The target was subunit C of NADH-quinone oxidoreductase from a Bacillota bacterium, possibly represented by a single domain. Its binding site lay near the N-terminus, where a strand runs into a helix, and the binder was a 73-residue miniprotein.

Target sequence: MPQVQVAPGQLAAVARWLKDRGFNMLVDVGGVDYLPRKPRFEVVYHLLALPQLWRLRLRVPVEEDEAEVPTVSDVWPSAAAAEREVWDLFGIRFAGHPNLTRILMPDDWVGHPLRKDYPLQGPRAQLPAHAAERNRYHAPKLPGDPPGTAGLPGGAKGGK

Starting binder: GVLDEVRRVLRFVLELVGYLIRRSPRLFLRVVFRPRENPNIRVVIIVRVYRDDNGRVIIEIRIYIQYDDDDDD

Co-folded model of the target and the binder:
């Protein structure tokens, strides 16, 4: 299966071109955290051209400082939910996404749990036993947290 | 054979390049695949497109062969 690496700025054009060339099915979208390597993140798209059964993987390396790619949800509608999963778990944003909100974690979850530097004792480790039924979040928003990610667990990350 | 597979992938890549250079004066693509007739190798195609000092479009294409059993143990 061919893998095509493209820059974030090229993704929207490549996606449209592939769709017009018959890659009509987006099988999945995934995130990868390569910490400590740079670029830190990668978004991976698995595409299928039906009925020919041609498969192609797009790989989009993403820098930590500007962890964002354009949405492809206007090309493949199934991307909308998959991009929400990637943002939810990795914190990679999808510019132009129609509704980039959490889908796997609770709405008030703190941080992005599949990041390699996410605390092992994050909100899950800090939850009281009674909180498991109501939500998976009790961590307050920390000073300096980005508006769209909510506060990370405890002050230890911000204090050192 | 392997060469025919490389030619098909390269044709696909060049068509994509032609589309993309109309939208940007600079381009970097990396394409990786395993030939069906020799799955022990990976073929890597790297394309760079840029304008030189005279405004001419330069297209660089590099093709590499990588072997799987060159990993450290």
């Amino acid at each position: 299966m061919p893998q095509v690496q493209v820059a974030p700025g090229q993704l929207a054009a490549v996606a449209r071109w592939l769709k017009d060339r018959g890659f009509n099915m987006l099988v999945d979208v995934g995130g990868v955290d390569y910490l400590p390597r740079k670029p830190r993140f990668e978004v991976v798209y698995h595409l299928l051209a039906l009925p020919q059964l041609w498969r192609l993987r797009l790989r989009v390396p993403v820098e930590e400082d500007e962890a964002e790619v354009p949405t492809v949800s206007d090309v493949w509608p199934s991307a909308a939910a998959a991009e929400r999963e990637v943002w939810d778990l990795f914190g990679i944003r999808f510019a132009g996404h129609p509704n980039l909100t959490r889908i796997l974690m609770p709405d008030d979850w703190v941080g992005h749990p599949l990041r390699k530097d996410y605390p092992l004792q994050g909100p899950r480790a800090q939850l009281p036993a009674h909180a498991a039924e109501r939500n998976r979040y009790h961590a307050p928003k920390l000073p300096g947290d980005p508006p769209g990610t909510a506060g990370l667990p405890g002050g230890a990350k911000g204090g050192k | 054979g392997v060469l025919d597979e490389v030619r098909r992938v390269l044709r696909f890549v060049l068509e994509l390049v032609g589309y993309l250079i109309r939208r940007s004066p600079r381009l970097f693509l990396r394409v990786v695949f395993r030939p069906r007739e020799n799955p022990n190798i990976r073929v890597v195609i790297i394309v760079r497109v840029y304008r030189d000092d005279n405004g001419r479009v330069i297209i660089e294409i590099r093709i590499y062969i990588q072997y799987d059993d060159d990993d450290d143990d």

All structures and binding effects described here were computed, not measured in a laboratory. In the starting model, the binder's first helix lay against the target helix, while its first strand paired with the target strand. Each mutant was built on and compared with the best design so far, called the reference.

## Mutant 1: L29I

Binder Leu29, in the first strand, only grazed target Val4, Gln5 and Val6. The prediction for L29I was better binding, and it became the reference. Ile29 touched the same residues just as lightly, so contacts did not explain the gain. Isoleucine branches at its β-carbon, which may have steadied the strand.

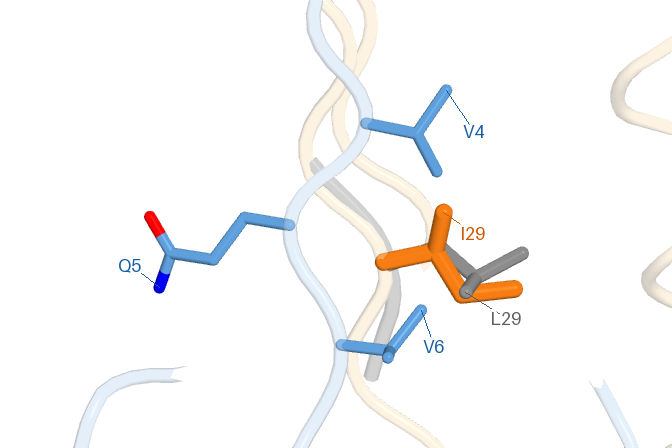
L29I beside target Val4, Gln5 and Val6, with the old side chain gray, the new one orange and target residues blue. Here and below, any dashes link polar atoms that lie close in one sampled model; some don't hold up in repeat predictions, and the text doesn't count them.

## Mutant 2: L27F+V32T

In the same strand, Leu27 packed against target Gln10, and Val32 shared a backbone hydrogen bond with target Gln3. With L27F+V32T, predicted binding went up, and both mutations were kept. Both contacts persisted, although binder Leu20 lost its packing on target Ala13, as did Arg30 on target Gln5. Phenylalanine may have covered Gln10 better while threonine preserved β-branching, but their contributions could not be separated.

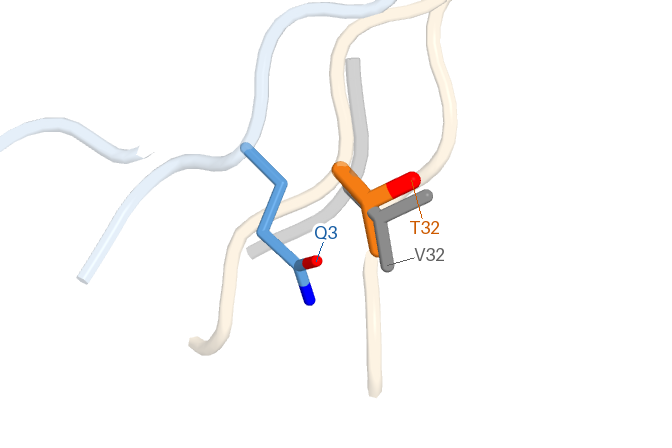
V32T beside target Gln3.

## Mutant 3: V9Y+F12W

In the binder's first helix, Val9 had no steady contact, while Phe12 lay against target Trp17, Leu18, Arg21 and Leu56. V9Y+F12W seemed to help predicted binding, and the pair was carried forward. Tyr9 reached target Pro2, and Trp12 packed on Val4, Trp17 and Leu18. The larger rings plausibly buried more nonpolar surface, though neither was tested alone here.

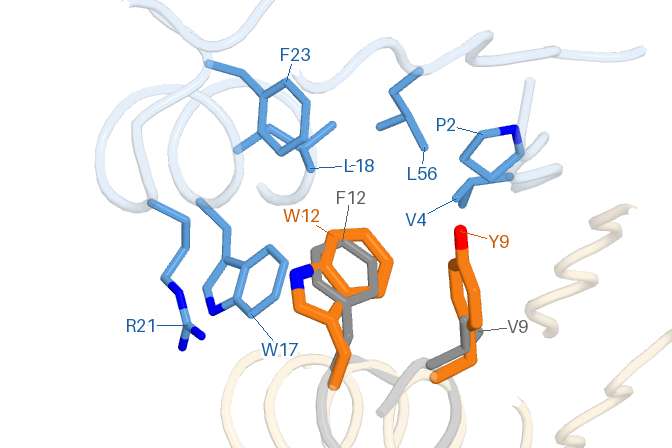
V9Y and F12W among target Pro2, Val4, Trp17, Leu18, Arg21 and Leu56.

## Mutant 4: R30I

Binder Arg30 paired with target Gln5 through a backbone hydrogen bond. Against the reference, R30I ranked higher for predicted binding and was adopted. Ile30 kept the bond and packed on Gln5. Binder Phe28 gained contact with target Val6 and Ala7, while Val31 lost its packing on target Val4. Another β-branched residue may have favored the extended backbone needed for strand pairing.

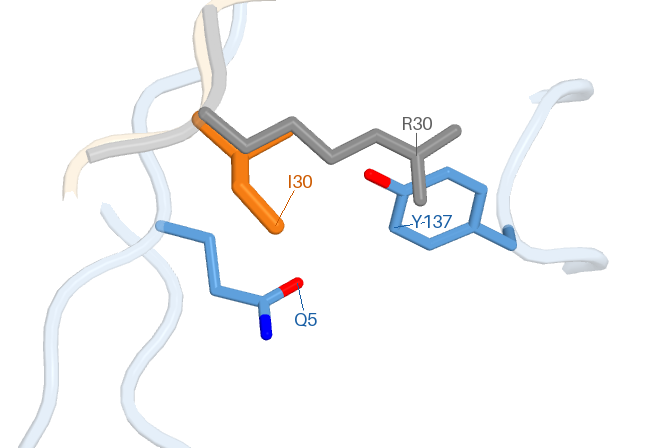
R30I near target Gln5 and Tyr137, with the old binder overlaid on the new pose.

## Mutant 5: W12F+I46L

Binder Trp12 packed on target Val4, Trp17 and Leu18, whereas Ile46, in the second strand, had no steady contact. W12F+I46L was predicted to bind worse and was dropped. Phe12 kept those partners, Leu46 stayed off the interface, and binder Leu16 and Leu20 gained packing on target Val14 and Gln10, respectively. The contacts did not explain the loss, which could have come from either mutation.

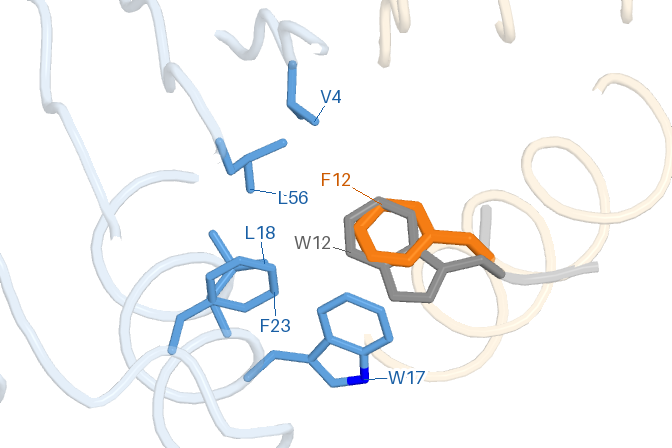
W12F among target Val4, Trp17, Leu18, Phe23 and Leu56.

## Mutant 6: W12M+T32L+V44L+D73W

Binder Trp12 occupied its nonpolar patch and Thr32 paired with target Gln3. Val44 had no steady contact, and the terminal Asp73 brushed target His138. When all four were changed, predicted binding went down, and the reference stood. The binder adopted another pose, with Leu32 at target Leu120 and Gln121, Leu44 at Pro113 and Leu114, Trp73 at Val32, and Met12 barely reaching Pro123. Losing both an aromatic ring and strand β-branching may have undermined the original arrangement.

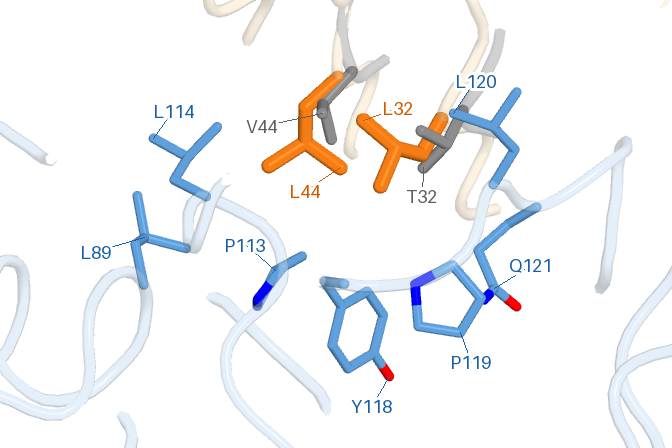
T32L and V44L near target Pro113, Leu114, Leu120 and Gln121, with the old binder overlaid on the new pose.

## Mutant 7: Y19V

Tyr19, in the binder helix, covered target Ala13 and Trp17. The Y19V change seemed to hurt predicted binding badly and was discarded. No pose could be modelled with confidence. Valine was probably too short to span these residues, and the β-branching that suits strands is unfavorable in helices.

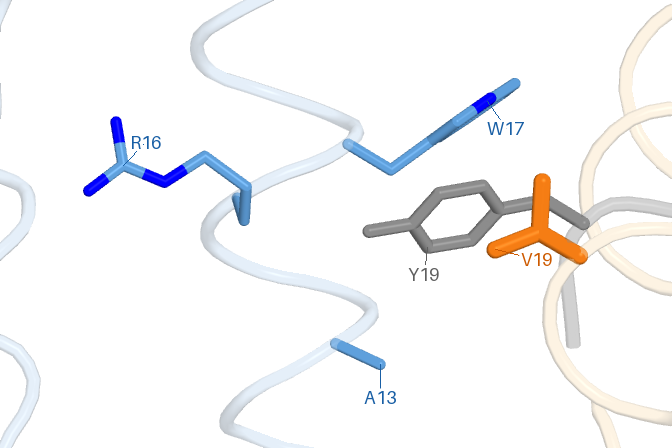
Y19V beside target Ala13, Arg16 and Trp17.

## Mutant 8: E15M

Binder Glu15 formed a salt bridge with target Arg21. Compared with the reference, E15M ranked far lower for predicted binding and was rejected. Met15 still packed against Arg21 but could not pair with its charge. This single mutation suggested that the position needed a negative charge more than mere contact.

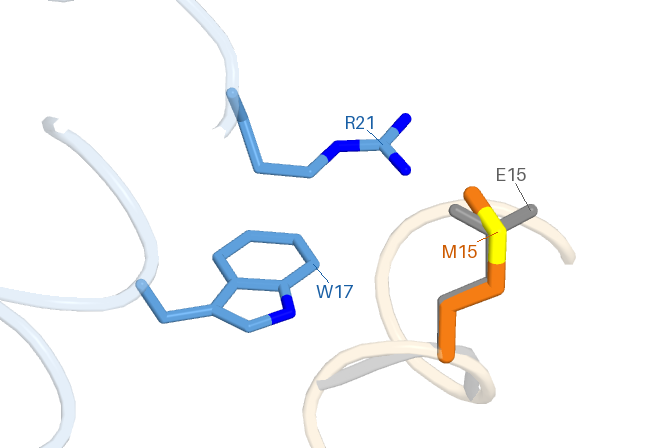
E15M beside target Trp17 and Arg21.

## Mutant 9: W12Y+T32Y

Binder Trp12 rested on target Val4, Trp17 and Leu18, and Thr32 bonded to the backbone of target Gln3. The forecast for W12Y+T32Y was much worse binding, so neither was kept. The model gave no reliable pose. Tyr12 may have pushed a hydroxyl into a nonpolar patch, or bulky Tyr32 may have disturbed the strand pairing.

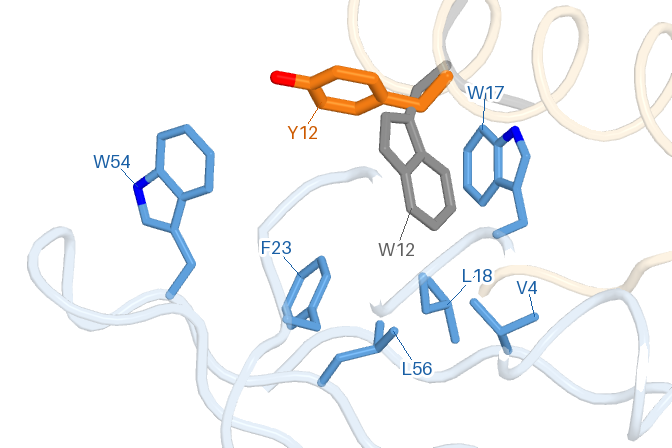
W12Y near target Val4, Trp17, Leu18 and Leu56, with the mutant overlaid on the earlier pose.

## Mutant 10: Y19F+R23W+V31M+D73Y

Binder Tyr19 packed on target Ala13 and Trp17. The other three made only light contacts: Arg23 with target Ala13, Val31 with Gln3 and Val4, and Asp73 with His138. With these four mutations, predicted binding fell sharply, and the mutant was set aside. The binder shifted, placing Phe19 on target residues 138–140, Trp23 on Arg134, Met31 on Gly122 and Pro123, and Tyr73 on Val32, Val44 and His46. The new nonpolar surface may have encouraged a competing pose, but no single mutation could be blamed.

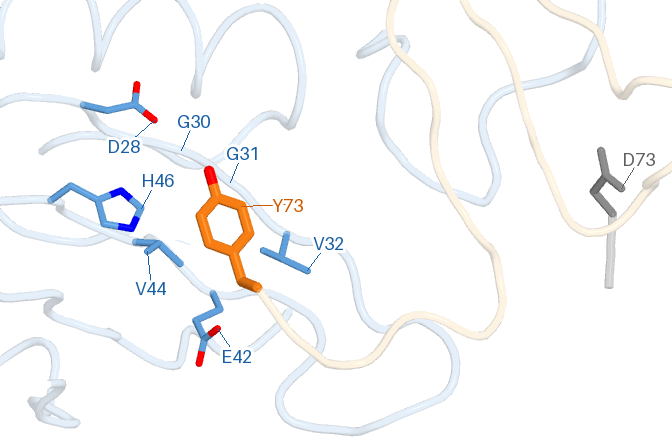
D73Y near target Val32, Val44 and His46, with the old binder overlaid on the new pose.

## Mutant 11: F27S

Binder Phe27 lay against target Gln10. F27S appeared to do great harm to predicted binding and was not retained. The pose changed, leaving Ser27 in faint contact with target Gln126. Since leucine and phenylalanine had both supported the original pose, this position probably needed a sizable nonpolar side chain.

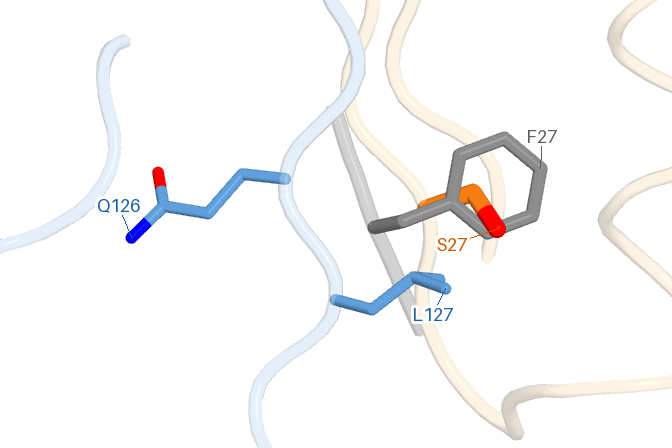
F27S near target Gln126 and Leu127, with the old binder overlaid on the new pose.

## Mutant 12: Y19M+R34N

Binder Tyr19 spanned target Ala13 and Trp17, while Arg34, in a loop, had no steady partner. Y19M+R34N ranked below the reference for predicted binding and was dropped. Met19 kept both contacts and Asn34 made none, while binder Leu20 and Val31 gained packing on target Gln10 and Val4, respectively. Methionine apparently reached where valine could not, yet may have fitted less well than a flat ring. An effect of R34N could not be excluded.

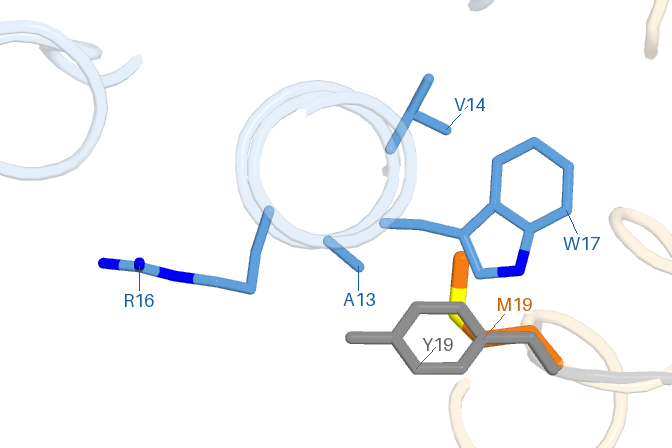
Y19M beside target Ala13, Val14, Arg16 and Trp17.

## Mutant 13: Y9W+E15D+D68A+D73Q

Binder Tyr9 packed on target Pro2, and Glu15 paired with target Arg21. In the acidic tail, Asp68 had no steady contact and Asp73 grazed target His138. The prediction was better binding, and all four mutations entered the reference. Trp9 stayed on Pro2 and Asp15 preserved the salt bridge, while Ala68 and Gln73 had no steady partners. A broader ring, a shorter acid or a less negative tail could each have contributed.

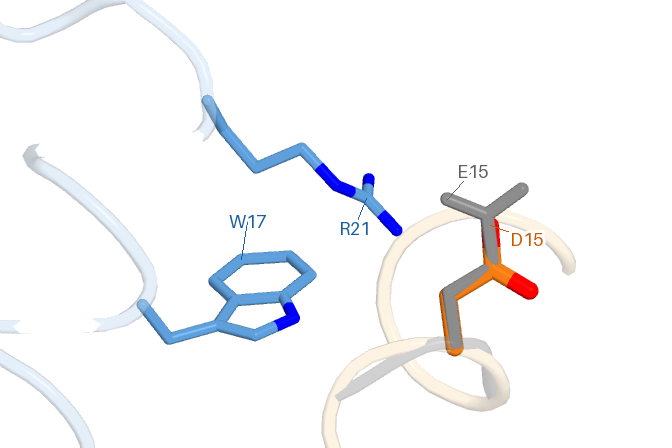
E15D beside target Trp17 and Arg21.

## Mutant 14: W12Q+D15N+L16K+F28R

Binder Trp12 packed on target Val4, Trp17, Leu18 and Leu56, Asp15 paired with Arg21, Leu16 touched Trp17, and Phe28 lay along Gln5, Val6 and Ala7. With all four replaced, predicted binding dropped steeply, and the reference was unchanged. No trustworthy pose emerged. Removing the acid while making three nonpolar positions polar probably dismantled several interactions at once.

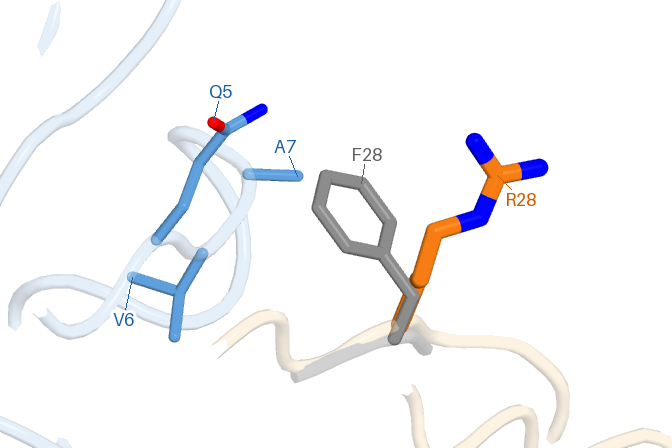
F28R beside target Gln5, Val6 and Ala7, with the mutant overlaid on the earlier pose.

## Mutant 15: Y64D

Tyr64, in the binder's third strand, had no steady target contact. Y64D seemed to do little to predicted binding and was not adopted. Asp64 also stayed clear of the target, which probably explained why so large a chemical change was tolerated.

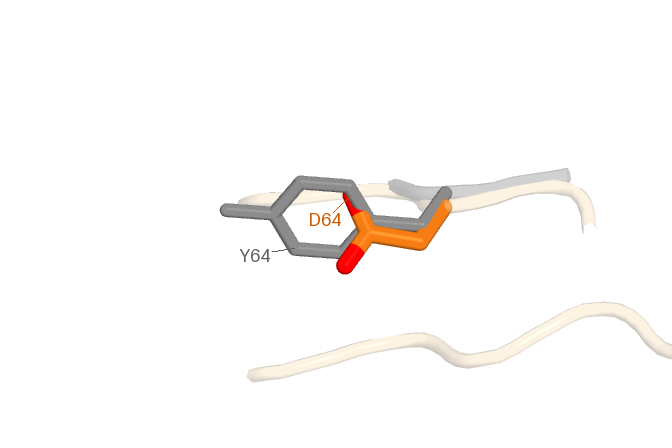
Y64D, with no target residue close enough to be drawn.

## Mutant 16: D15Q+L20A+R23E+R26Y

Binder Asp15 paired with target Arg21, and Leu20 packed on Gln10 and Val14. Arg23 and Arg26 brushed target Ala13 and Gln10, respectively. This mutant ranked far below the reference for predicted binding and was discarded. In its altered pose, Gln15 grazed target Leu142 and Pro143, Tyr26 grazed Leu127 and Pro128, and Ala20 and Glu23 had no steady contacts. Loss of the salt bridge was a plausible cause, perhaps compounded by shortening Leu20.

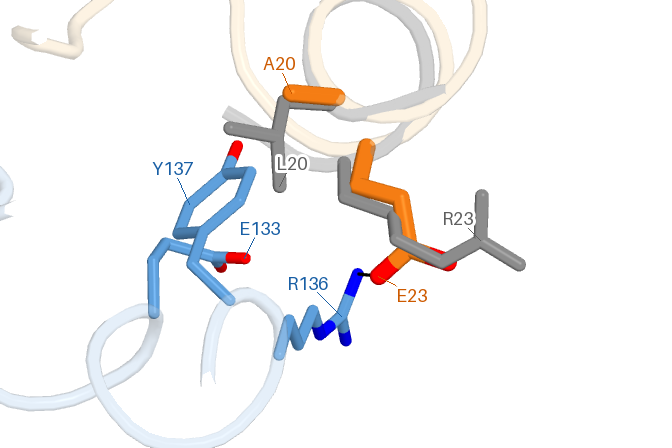
L20A and R23E near target Glu133, Arg136 and Tyr137, with the old binder overlaid on the new pose.

## Mutant 17: W12F

Binder Trp12 contacted target Val4, Trp17, Leu18 and Leu56. For W12F alone, the prediction was essentially no change, and tryptophan stayed. Phe12 kept the first three partners while binder Trp9 picked up Leu56, so either ring apparently served. The loss in mutant 5 may therefore have come from I46L, although that reference had tyrosine at position 9, which might not have compensated in the same way.

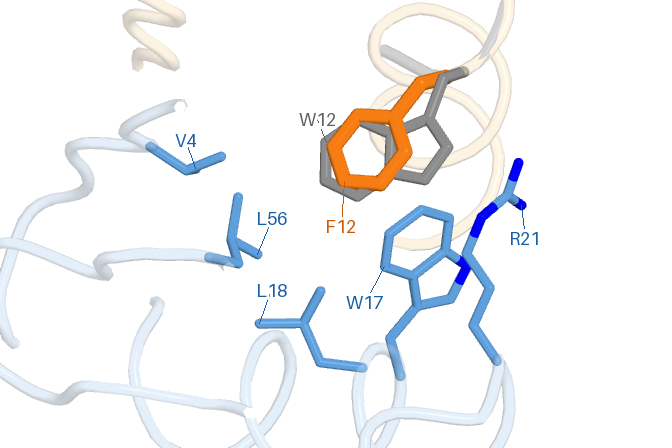
W12F among target Val4, Trp17, Leu18, Arg21 and Leu56.

## Mutant 18: I29L+I30R

Binder Ile29 packed on target Val6, while Ile30 packed on Gln5 and bonded to its backbone. When both reverted to their starting residues, predicted binding went down, so the isoleucines remained. Leu29 and Arg30 made the same contacts, but binder Phe28 lost its packing on target residues 5–7, and Val31 regained target Val4. This was consistent with the isoleucines acting through strand shape more than through their own contacts.

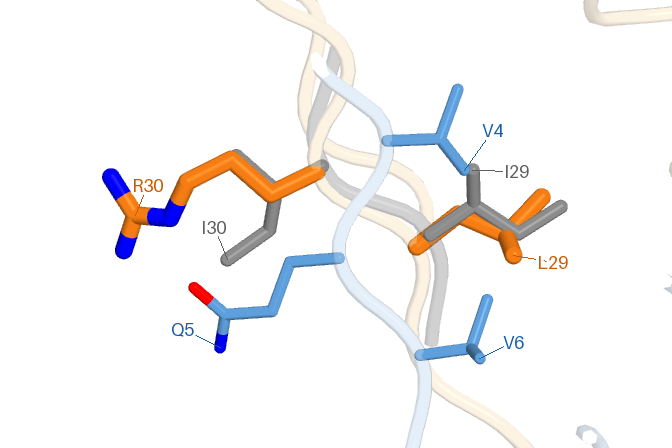
I29L and I30R beside target Val4, Gln5 and Val6.

## Mutant 19: G1S+F28E

Binder Gly1 had no steady contact, and Phe28 packed along target Gln5, Val6 and Ala7. G1S+F28E seemed to leave predicted binding about the same and was not carried forward. Ser1 made no steady contact either, and Glu28 only skimmed the three residues. The packing of Phe28 thus appeared dispensable, and was unlikely to explain the benefit of the neighboring isoleucines.

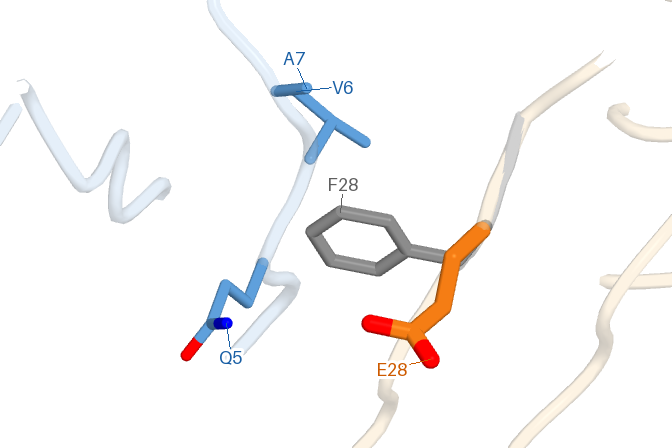
F28E beside target Gln5, Val6 and Ala7.

## What the predictions favored

The best design was mutant 13, which had a confidently modelled interface and was predicted to bind far better than the starting binder. It carried V9W+F12W+E15D+L27F+L29I+R30I+V32T+D68A+D73Q.

Final binder: GVLDEVRRWLRWVLDLVGYLIRRSPRFFIIVTFRPRENPNIRVVIIVRVYRDDNGRVIIEIRIYIQYADDDDQ

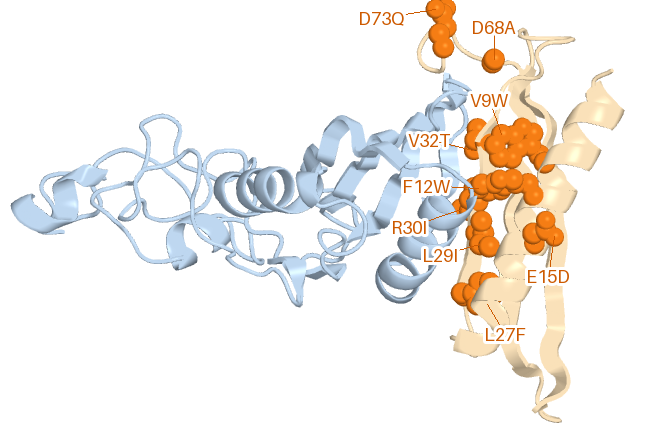
The final complex, with the target pale blue, the binder pale orange and side chains that differ from the start as orange spheres.

On the binder helix, the predictions favored a large ring at position 9 over target Pro2, and tryptophan or phenylalanine at 12 against Val4, Trp17 and Leu18. Position 15 needed an acid, glutamate or aspartate, to pair with target Arg21, and position 19 did best with tyrosine across Ala13 and Trp17. Leu16 and Leu20 completed this face, though neither was varied alone.

On the binder strand, they favored a large nonpolar residue at 27 against target Gln10, which also formed a hydrogen bond with binder Ser24. Isoleucines were preferred at 29 and 30, and position 32 was β-branched in every improved design. The backbones of 30 and 32 paired with target Gln5 and Gln3, and Phe33 rested on Pro2. Positions 1, 28 and 64 appeared tolerant.

The clearest changes to avoid were neutralizing position 15 and shrinking 19 or 27. Polar residues at 12 and larger residues at 32 also accompanied weaker predicted binding, though only in combination with other mutations.